Scientist: The target is a transcriptional regulator of the BlaI/MecI/CopY family from Bacillota: MVEFQLTKREQDIMELFWKSEKPLSSNDIKVLSNDLSIHTIQQVLRRLNNNGFIKVEGVGFTKNSITRKYIPCVSQAKYLKQFIAKNTEYELATAFIKENTDPKVLDELENLILQSREKLK

The starting binder is a nanobody: QVQLVESGGGLVQAGDSLRLSCAASGRTSSILVIAWFRQAPGKEREFVAAISWSSDDTYYADSVRGRFTISKDNAKNTVNLRMNSLKSEDTAIYYCAALLLRGDPNPRSNNEIDYWGQGTQVTVSS

The two are predicted to dock like this:
């Protein structure tokens, strides 16, 4: 079930958040974006915040003012999952496991399976 | 909806101290930060100090660091700015401002600040 579909601008900005290691302000996003005005960015951030896609995680300062810093509340995986049928989810997970060569990743996945089984009891 | 009312301004001599208060009312649980700004005649409004509503973390402009102290009184929902060692350069209208956790999705202005008080005059004579 699709809970919410982002506009193109909202998705472009969410992708910046999903790639970022740290909280971002509207000014940080302006630096990372070529074509959006600061005012458009601020409007998009307010919509994303109100829709629960981002939350405030701090305060930043400009020369003459203060600003919000945000982090994402919805992972890219969670967002994309709503558009994917369950059999396709299974196929992606299976392909990821079959193609994986890192034993650490397989160990982590095994632990998640065990944890999930314990919750069923 | 948050309302902000400043008080405590006045005329003082250089070297004196003064205490400004900002009373917040309305939906105060929505506040992220209360800040003080000031505007001298012919100059742009500039940041002075801020305090986080929930964590009490404080922030200061370089021009006032060490001289001004911002604090919050949770019982009265007020934010105080104690200004020590005042200089003539500190003469300005001082404004209390609020930044909310969730801003108005359709803001009437391009300013990130959600609410402003009406201001209180501080005049420092030599």
């Amino acid at each position: 079930m699709v809970e919410f579909q982002l506009t193109k601008r909202e998705q472009d900005i969410m992708e910046l958040f999903w790639k970022s290691e740290k909280p971002l302000s509207s000014n940080d996003i302006k630096v990372l974006s070529n074509d959006l005005s600061i005012h458009t960015i601020q409007q998009v951030l307010r919509r994303l915040n109100n829709n629960g896609f981002i939350k405030v995680e701090g305060v930043g300062f400009t020369k003459n003012s203060i600003t919000r810093k945000y982090i994402p509340c919805v992972s890219q995986a969670k967002y994309l999952k709503q558009f994917i049928a369950k059999n396709t989810e299974y196929e992606l997970a299976t392909a990821f496991i079959k193609e994986n060569t890192d034993p650490k990743v397989l160990d982590e996945l095994e632990n998640l399976i065990l944890q999930s089984r314990e919750k069923l009891k | 909806q948050v309302q902000l009312v400043e008080s405590g301004g006045g005329l003082v001599q250089a070297g004196d101290s003064l205490r400004l208060s900002c009373a917040a009312s309305g939906r105060t649980s929505s506040i992220l930060v209360i800040a003080w700004f000031r505007q001298a005649p012919g100059k742009e409004r500039e940041f002075v100090a801020a305090i986080s509503w929930s964590s009490d973390d404080t922030y200061y402009a370089d021009s006032v660091r060490g001289r001004f102290t911002i604090s919050k009184d949770n019982a009265k929902n007020t934010v105080n700015l104690r200004m020590n060692s005042l200089k003539s350069e500190d003469t300005a209208i001082y404004y209390c401002a609020a930044l909310l956790l969730r801003g108005d999705p359709n803001p009437r202005s391009n300013n990130e600040i959600d609410y402003w008080g009406q201001g209180t005059q501080v005049t420092v004579s030599s």

Numbering is sequential along each chain, with no antibody scheme. Where is the site?

Colleague: It spans target helices carrying Ser26, Gln42, Arg46 and Asn49, and the strands and loop from Val56 to Tyr70. The binder's CDR3 reaches both regions, while CDR1, CDR2 and the framework meet the strands and loop. All structures and binding effects are computed, not measured.

Scientist: The first trial mutates the binder's CDR3 with R102F+E112F. Arg102 hydrogen-bonds to target Asn49. Glu112 bonds to target Ser26, Gln42 and Thr67 and forms a salt bridge with Arg68. Suppose I say this would impair recognition. True?

Colleague: True, predicted recognition is impaired. Both phenylalanines only graze the target, probably because their rings cannot replace those polar bonds. The starting design remains the parent, the best so far, on which the next trial builds.

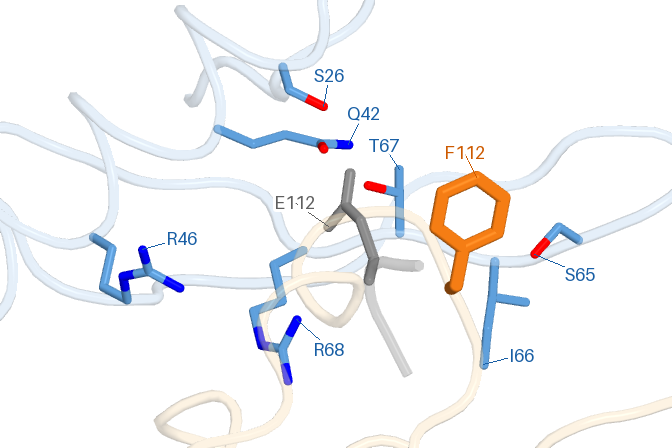
E112F near target Ser26, Thr67 and Arg68, with the old side chain gray, the new one orange and target residues blue. These views use one predicted model apiece and draw its polar contacts as dashes; only those that persist from model to model count as bonds in the text.

Scientist: In CDR3, Gly103 brushes target Arg46 and Arg68, and Pro107 rests against Arg46. Does G103P+P107F compromise binding relative to the parent?

Colleague: No, it's a predicted improvement, and becomes the parent. Pro103 lies against both arginines and binder Pro105 reaches target Asn50, while Phe107 hardly meets Arg46. Proline may steady the loop, though neither mutation is tested alone.

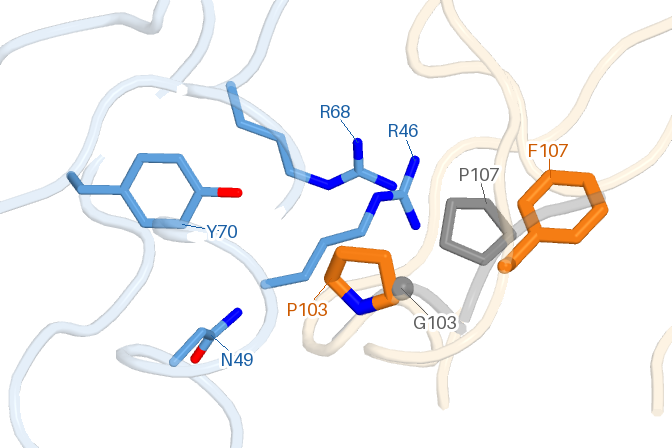
G103P+P107F beside target Arg46, Asn49 and Arg68.

Scientist: P103V+D114T changes that proline and CDR3's Asp114, which forms a salt bridge with target Arg68. Is it neutral for binding?

Colleague: No, it's predicted to be very detrimental. Val103 keeps only the Arg68 contact, Thr114 scarcely reaches that arginine, and the loop loses contacts with target Asn49 and Asn50. Removing a negative charge beside Arg68 plausibly contributes.

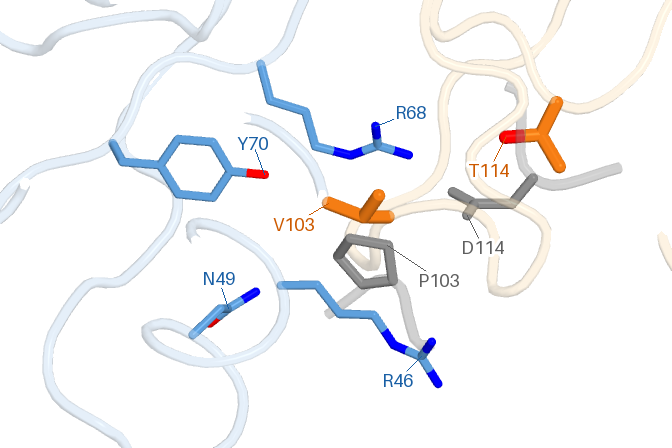
P103V+D114T with target Arg46 and Arg68.

Scientist: In this parent, Arg102 skims target Asn49, Pro103 meets both arginines, and Glu112 bonds to target Ser26, Thr67 and Arg68. Does R102H+P103W+E112T strengthen binding?

Colleague: No, modelled binding gets weaker. Trp103 spreads over target Leu45, Arg46, Arg68 and Tyr70, but His102 only brushes Arg68 and Thr112 bonds to Ser65 instead. The added surface apparently cannot make up for glutamate's network.

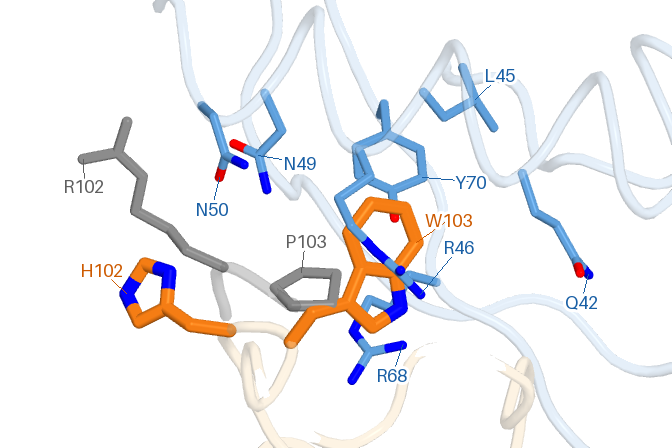
P103W and R102H among target Leu45, Arg46, Arg68 and Tyr70.

Scientist: CDR1's Leu32 sits against target Val56 and Val59, and CDR3's Asn111 grazes target Ser65. Will L32Q+N111Y let the binder engage more strongly?

Colleague: No, far less strongly, by prediction. No reliable pose emerges, so the new contacts are unknown. Polar glutamine may suit the two valines poorly, but the tyrosine could also be responsible.

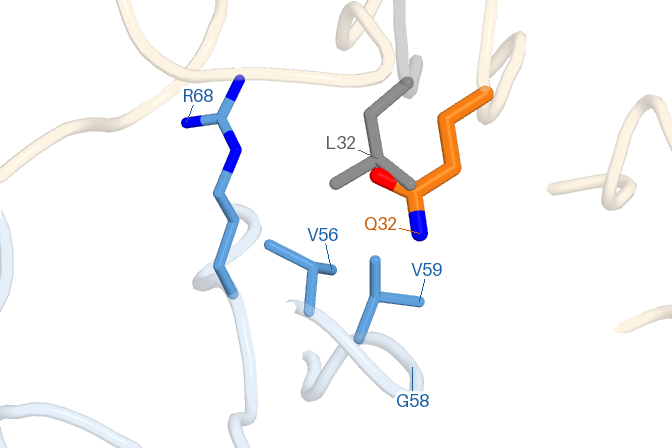
L32Q beside target Val56 and Val59.

Scientist: L32F+N110G changes the same leucine and CDR3's Asn110, which hydrogen-bonds to target His39 and, through its backbone, Gln42. Before that, take R102T+P103T+E112D, at the positions facing target Asn49, the two arginines, and Ser26, Thr67 and Arg68. If the binder carried these three mutations, would binding get stronger?

Colleague: No, it would be expected to weaken instead. Thr102 makes only slight contact, and Thr103 meets target Arg46 and Asn50. Asp112 holds Thr67 but loses Ser26 and Arg68. Since aspartate keeps the charge, glutamate's extra reach probably matters.

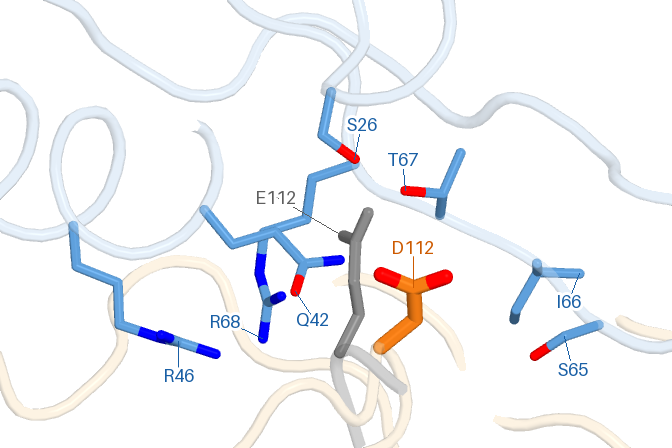
E112D facing target Ser26, Thr67 and Arg68.

Scientist: Now L32F+N110G, replacing the leucine on the target's valines and the asparagine at its His39 and Gln42. This would impair recognition. True?

Colleague: Not true; predicted recognition improves, making this the parent. Phe32 keeps both valines and adds target Gly58 and Arg68, while Gly110 gives up the asparagine's bonds. The broad ring may cover the strand better, and glycine may free CDR3 to bend, but their shares cannot be separated.

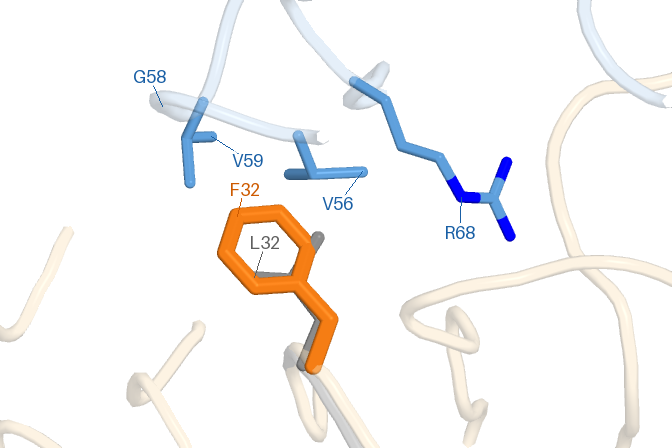
L32F against target Val56, Gly58, Val59 and Arg68.

Scientist: In CDR3, Leu101's backbone bonds to target Asn49, and Asn106 has no lasting contact. Does L101P+N106E compromise binding?

Colleague: Yes, the predictions say it does. Pro101 keeps the bond and Glu106 finds no partner, but Phe32 loses target Arg68 and binder Leu99 loses target Thr67. That suggests an indirect effect through loop shape.

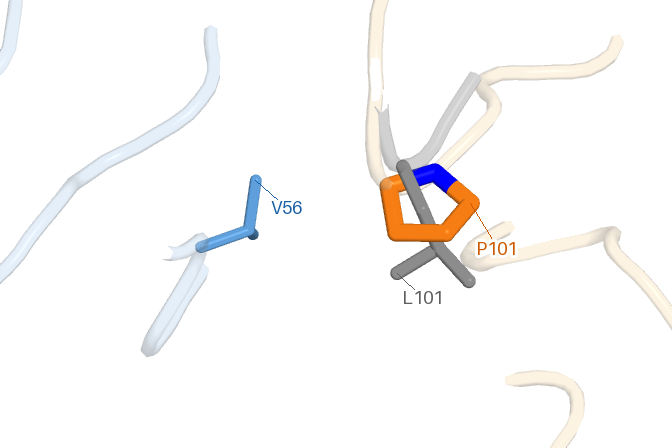
L101P near target Val56.

Scientist: L101P+R102T+P105R combines that mutation with changes to Arg102, now against target Asn49, and Pro105, against target Arg46, Arg47 and Asn50. Is it neutral?

Colleague: Yes, about neutral as computed, so the parent stays. Pro101 and Thr102 both bond to Asn49, and Arg105 merely skims Arg46. New backbone bonds from binder Pro103 and Asp104 to Arg46 may offset the lost packing.

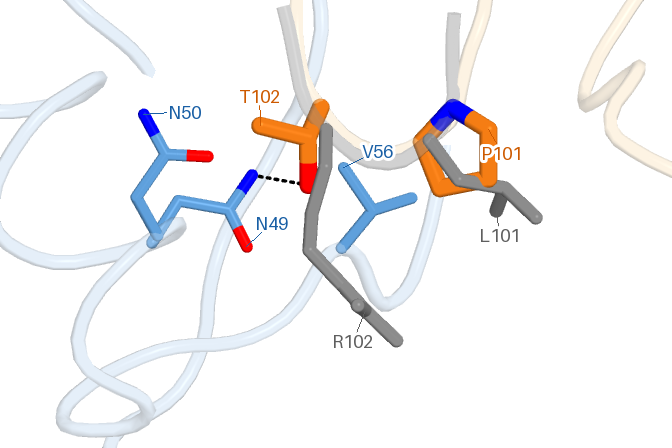
R102T and L101P with target Asn49, Asn50 and Val56.

Scientist: Arg102 leans on target Asn49, while nearby Asp104 hardly touches target Arg46. Does R102T+D104E strengthen binding?

Colleague: No, predicted binding stays about the same, and neither mutation is kept. Thr102 brushes target Asn49 and Asn50, and the longer Glu104 gains no grip on Arg46. Neither side chain seems to carry much in this pose.

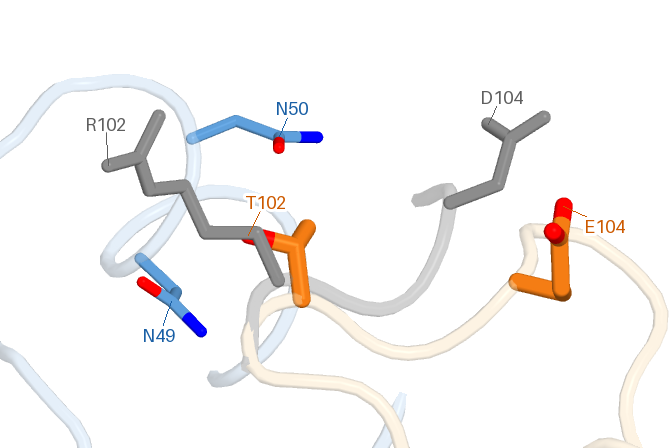
R102T+D104E near target Asn49 and Asn50.

Scientist: CDR1's Val33 lightly touches target Val59 and Ile66, and CDR3's Leu100 bonds through its backbone to target Arg68. Will V33R+L100V make the binder engage more strongly?

Colleague: No, much less strongly in the prediction, which yields no dependable pose. A long, charged arginine may fit badly by those hydrophobic residues, and valine's branching near the backbone could disturb CDR3.

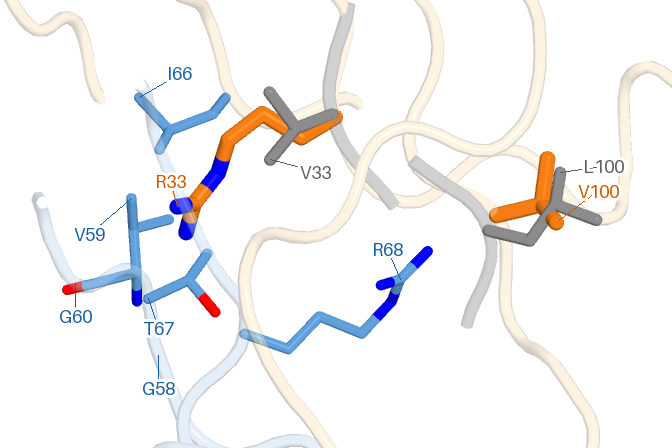
V33R+L100V laid onto the parent's pose, beside target Val59, Ile66 and Arg68.

Scientist: V33Y+E112L changes that same valine and Glu112, currently bonded to target Thr67 and Arg68. If the binder carried it, would binding get stronger?

Colleague: No, it would be expected to weaken sharply. Tyr33 settles against target Val59 and Ile66, and Leu112 touches Thr67 without hydrogen bonds. Framework contacts with target Asn64 also disappear. Losing glutamate is a likely cause, though tyrosine's bulk may add to it.

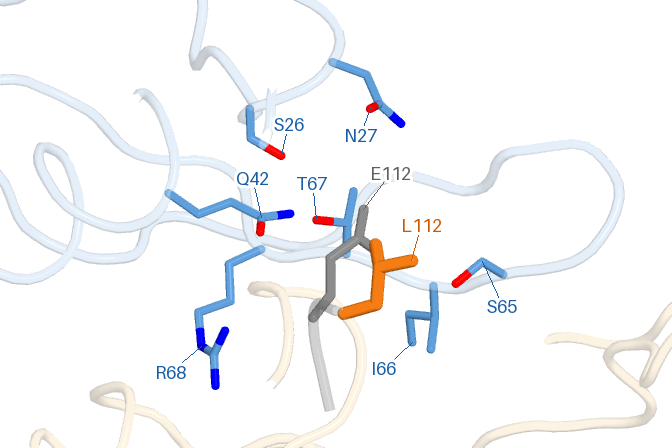
E112L beside target Ser26, Thr67 and Arg68.

Scientist: V33A+L101P+N106E revisits Val33 by target Val59 and Ile66, Leu101 at target Asn49, and the unengaged Asn106. It would impair recognition. True?

Colleague: True, predicted recognition is greatly impaired. The pose shifts, Ala33 only grazes Val59, Pro101 loses the Asn49 bond, and Glu106 remains free. L101P+N106E alone costs less, so V33A appears harmful in this combination, perhaps because valine helps seat the binder on the strands.

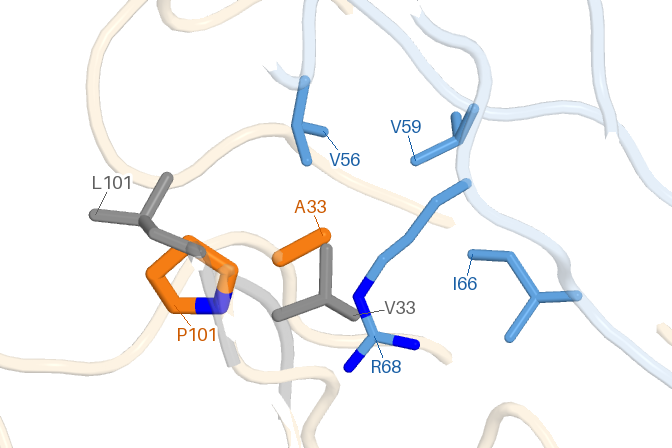
L101P and V33A with target Val56, Val59 and Ile66.

Scientist: Arg102 rests on target Asn49, and Pro103 on target Arg46 and Arg68. Does R102T+P103G compromise binding?

Colleague: No, it roughly matches the parent in the predictions, and isn't carried forward. Both new residues touch only lightly, but Phe107 gains packing with target Arg46 and Glu112 with target Gln42. Those gains may compensate for the proline.

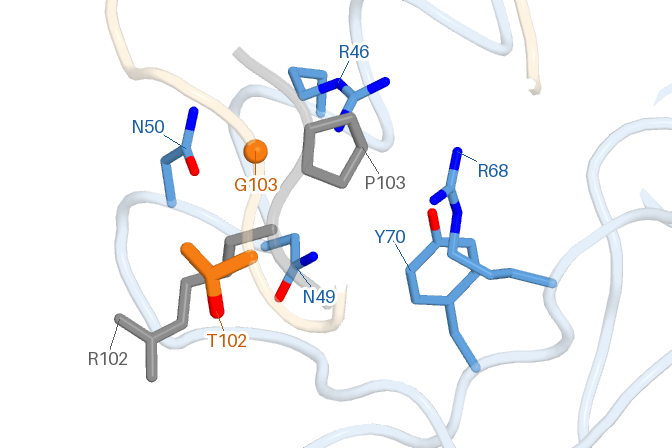
P103G and R102T near target Arg46, Asn49 and Asn50.

Scientist: Take P103G+F107P+I113V, all in CDR3. Pro103 meets the two arginines, Phe107's backbone bonds to target Arg46, and Ile113 skims target Ser65 and Ile66. Is the change neutral?

Colleague: No, it's predicted to be beneficial, and becomes the parent. The pose shifts: Pro107 nestles among target Ser26, Ile38, Ile41 and Gln42, with a backbone bond to Asn27. Gly103 and Val113 make little contact, and framework Glu46 and Phe47 switch from target Asn64 to Lys63.

Positions 103 and 107 are back to their starting residues, yet Pro107 lies against Arg46 in the starting design. Its new seat therefore probably depends on the surrounding loop, perhaps on Gly110 or Val113.

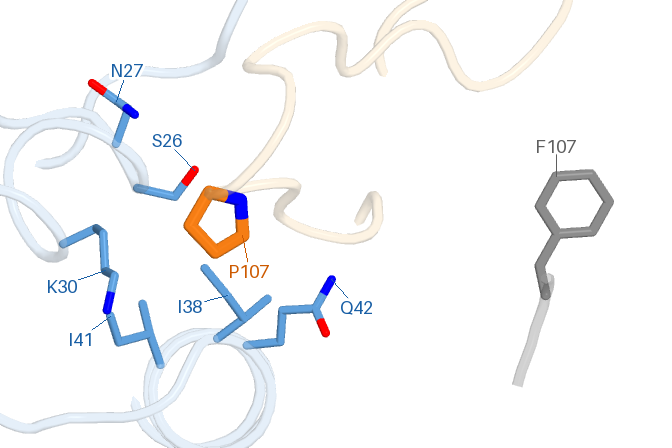
F107P, with the old binder laid onto the new pose, among target Ser26, Asn27, Ile38, Ile41 and Gln42.

Scientist: Phe32 covers the target's valine patch, Pro107 occupies that helical seat, and Glu112 bonds to target Ser26, Ile66, Thr67 and Arg68. Does F32I+P107K+E112T strengthen binding?

Colleague: No, computed binding gets far weaker. The pose moves, and all three replacements make only glancing contact. Giving up two packing sites and a polar network together likely explains it, though the blame cannot be divided.

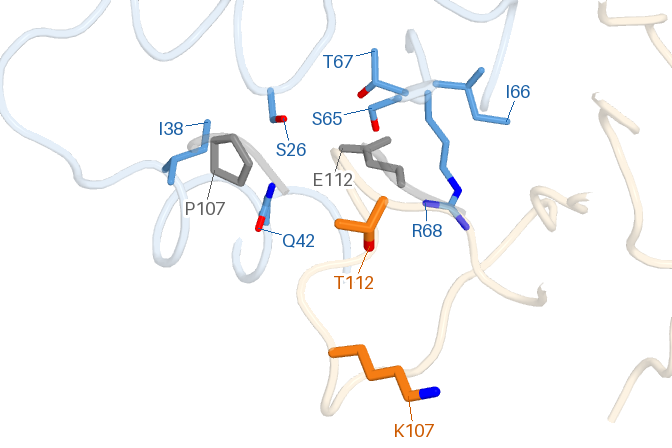
E112T and P107K with target Ser26, Ile38, Thr67 and Arg68.

Scientist: CDR1's Ala35 just reaches target Ile66, and Leu100 has its backbone bond to target Arg68. Will A35V+L100V let the binder engage more strongly?

Colleague: No, far less strongly, as modelled. Val35 still skims Ile66 and Val100 keeps the bond, so their own contacts don't explain it. Binder Phe32, Val33 and Leu99 each lose some packing on the strands, hinting that the branched side chains displace their neighbours.

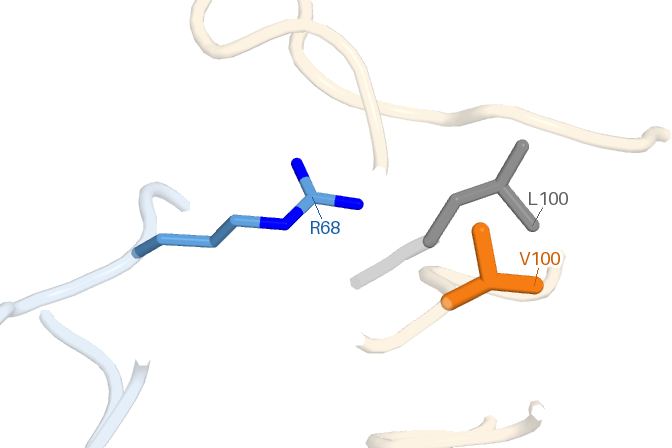
L100V beside target Arg68.

Scientist: Which design is best overall?

Colleague: The one produced by P103G+F107P+I113V. Its net changes are L32F+N110G+I113V, and it is predicted to bind far better than the start, with a confidently modelled interface: QVQLVESGGGLVQAGDSLRLSCAASGRTSSIFVIAWFRQAPGKEREFVAAISWSSDDTYYADSVRGRFTISKDNAKNTVNLRMNSLKSEDTAIYYCAALLLRGDPNPRSGNEVDYWGQGTQVTVSS

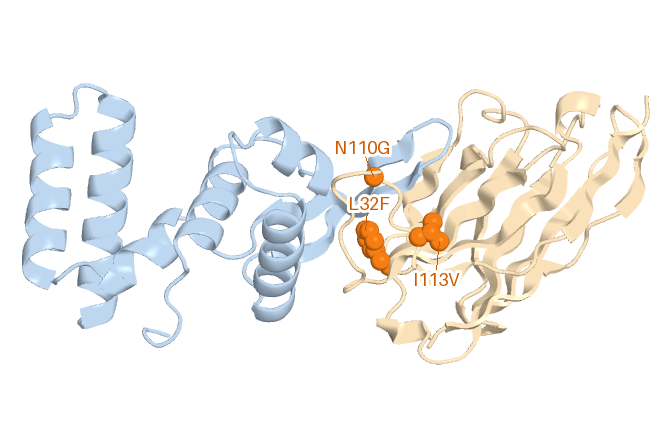
The final complex, with the target pale blue, the binder pale orange and side chains that differ from the start as orange spheres.

Scientist: So what does this target want from a binder?

Colleague: The predictions favor hydrophobic cover for the target's strands: aromatic Phe32 over Val56, Gly58 and Val59, a modest valine at binder position 33, and binder Phe37, Phe47, Tyr59 and Leu99 around target Phe61 and Ile66.

They also favor acidic partners for the target's arginines. Binder Glu112 and Asp114 pair with Arg68, and Asp104 with Arg46. Position 112 seems to need both glutamate's charge and its length, since every trial replacing it fares worse, although always alongside other mutations. Against the target's helices, the favored design places compact Pro105 and Pro107, in a loop with glycines at 103 and 110.

Binder position 102 looks more tolerant, taking threonine in several neutral trials. The predictions argue against removing the acids at 112 and 114, putting a polar residue at 32, greatly changing the size of 33, or placing valine at 100, though each warning rests on combined mutations.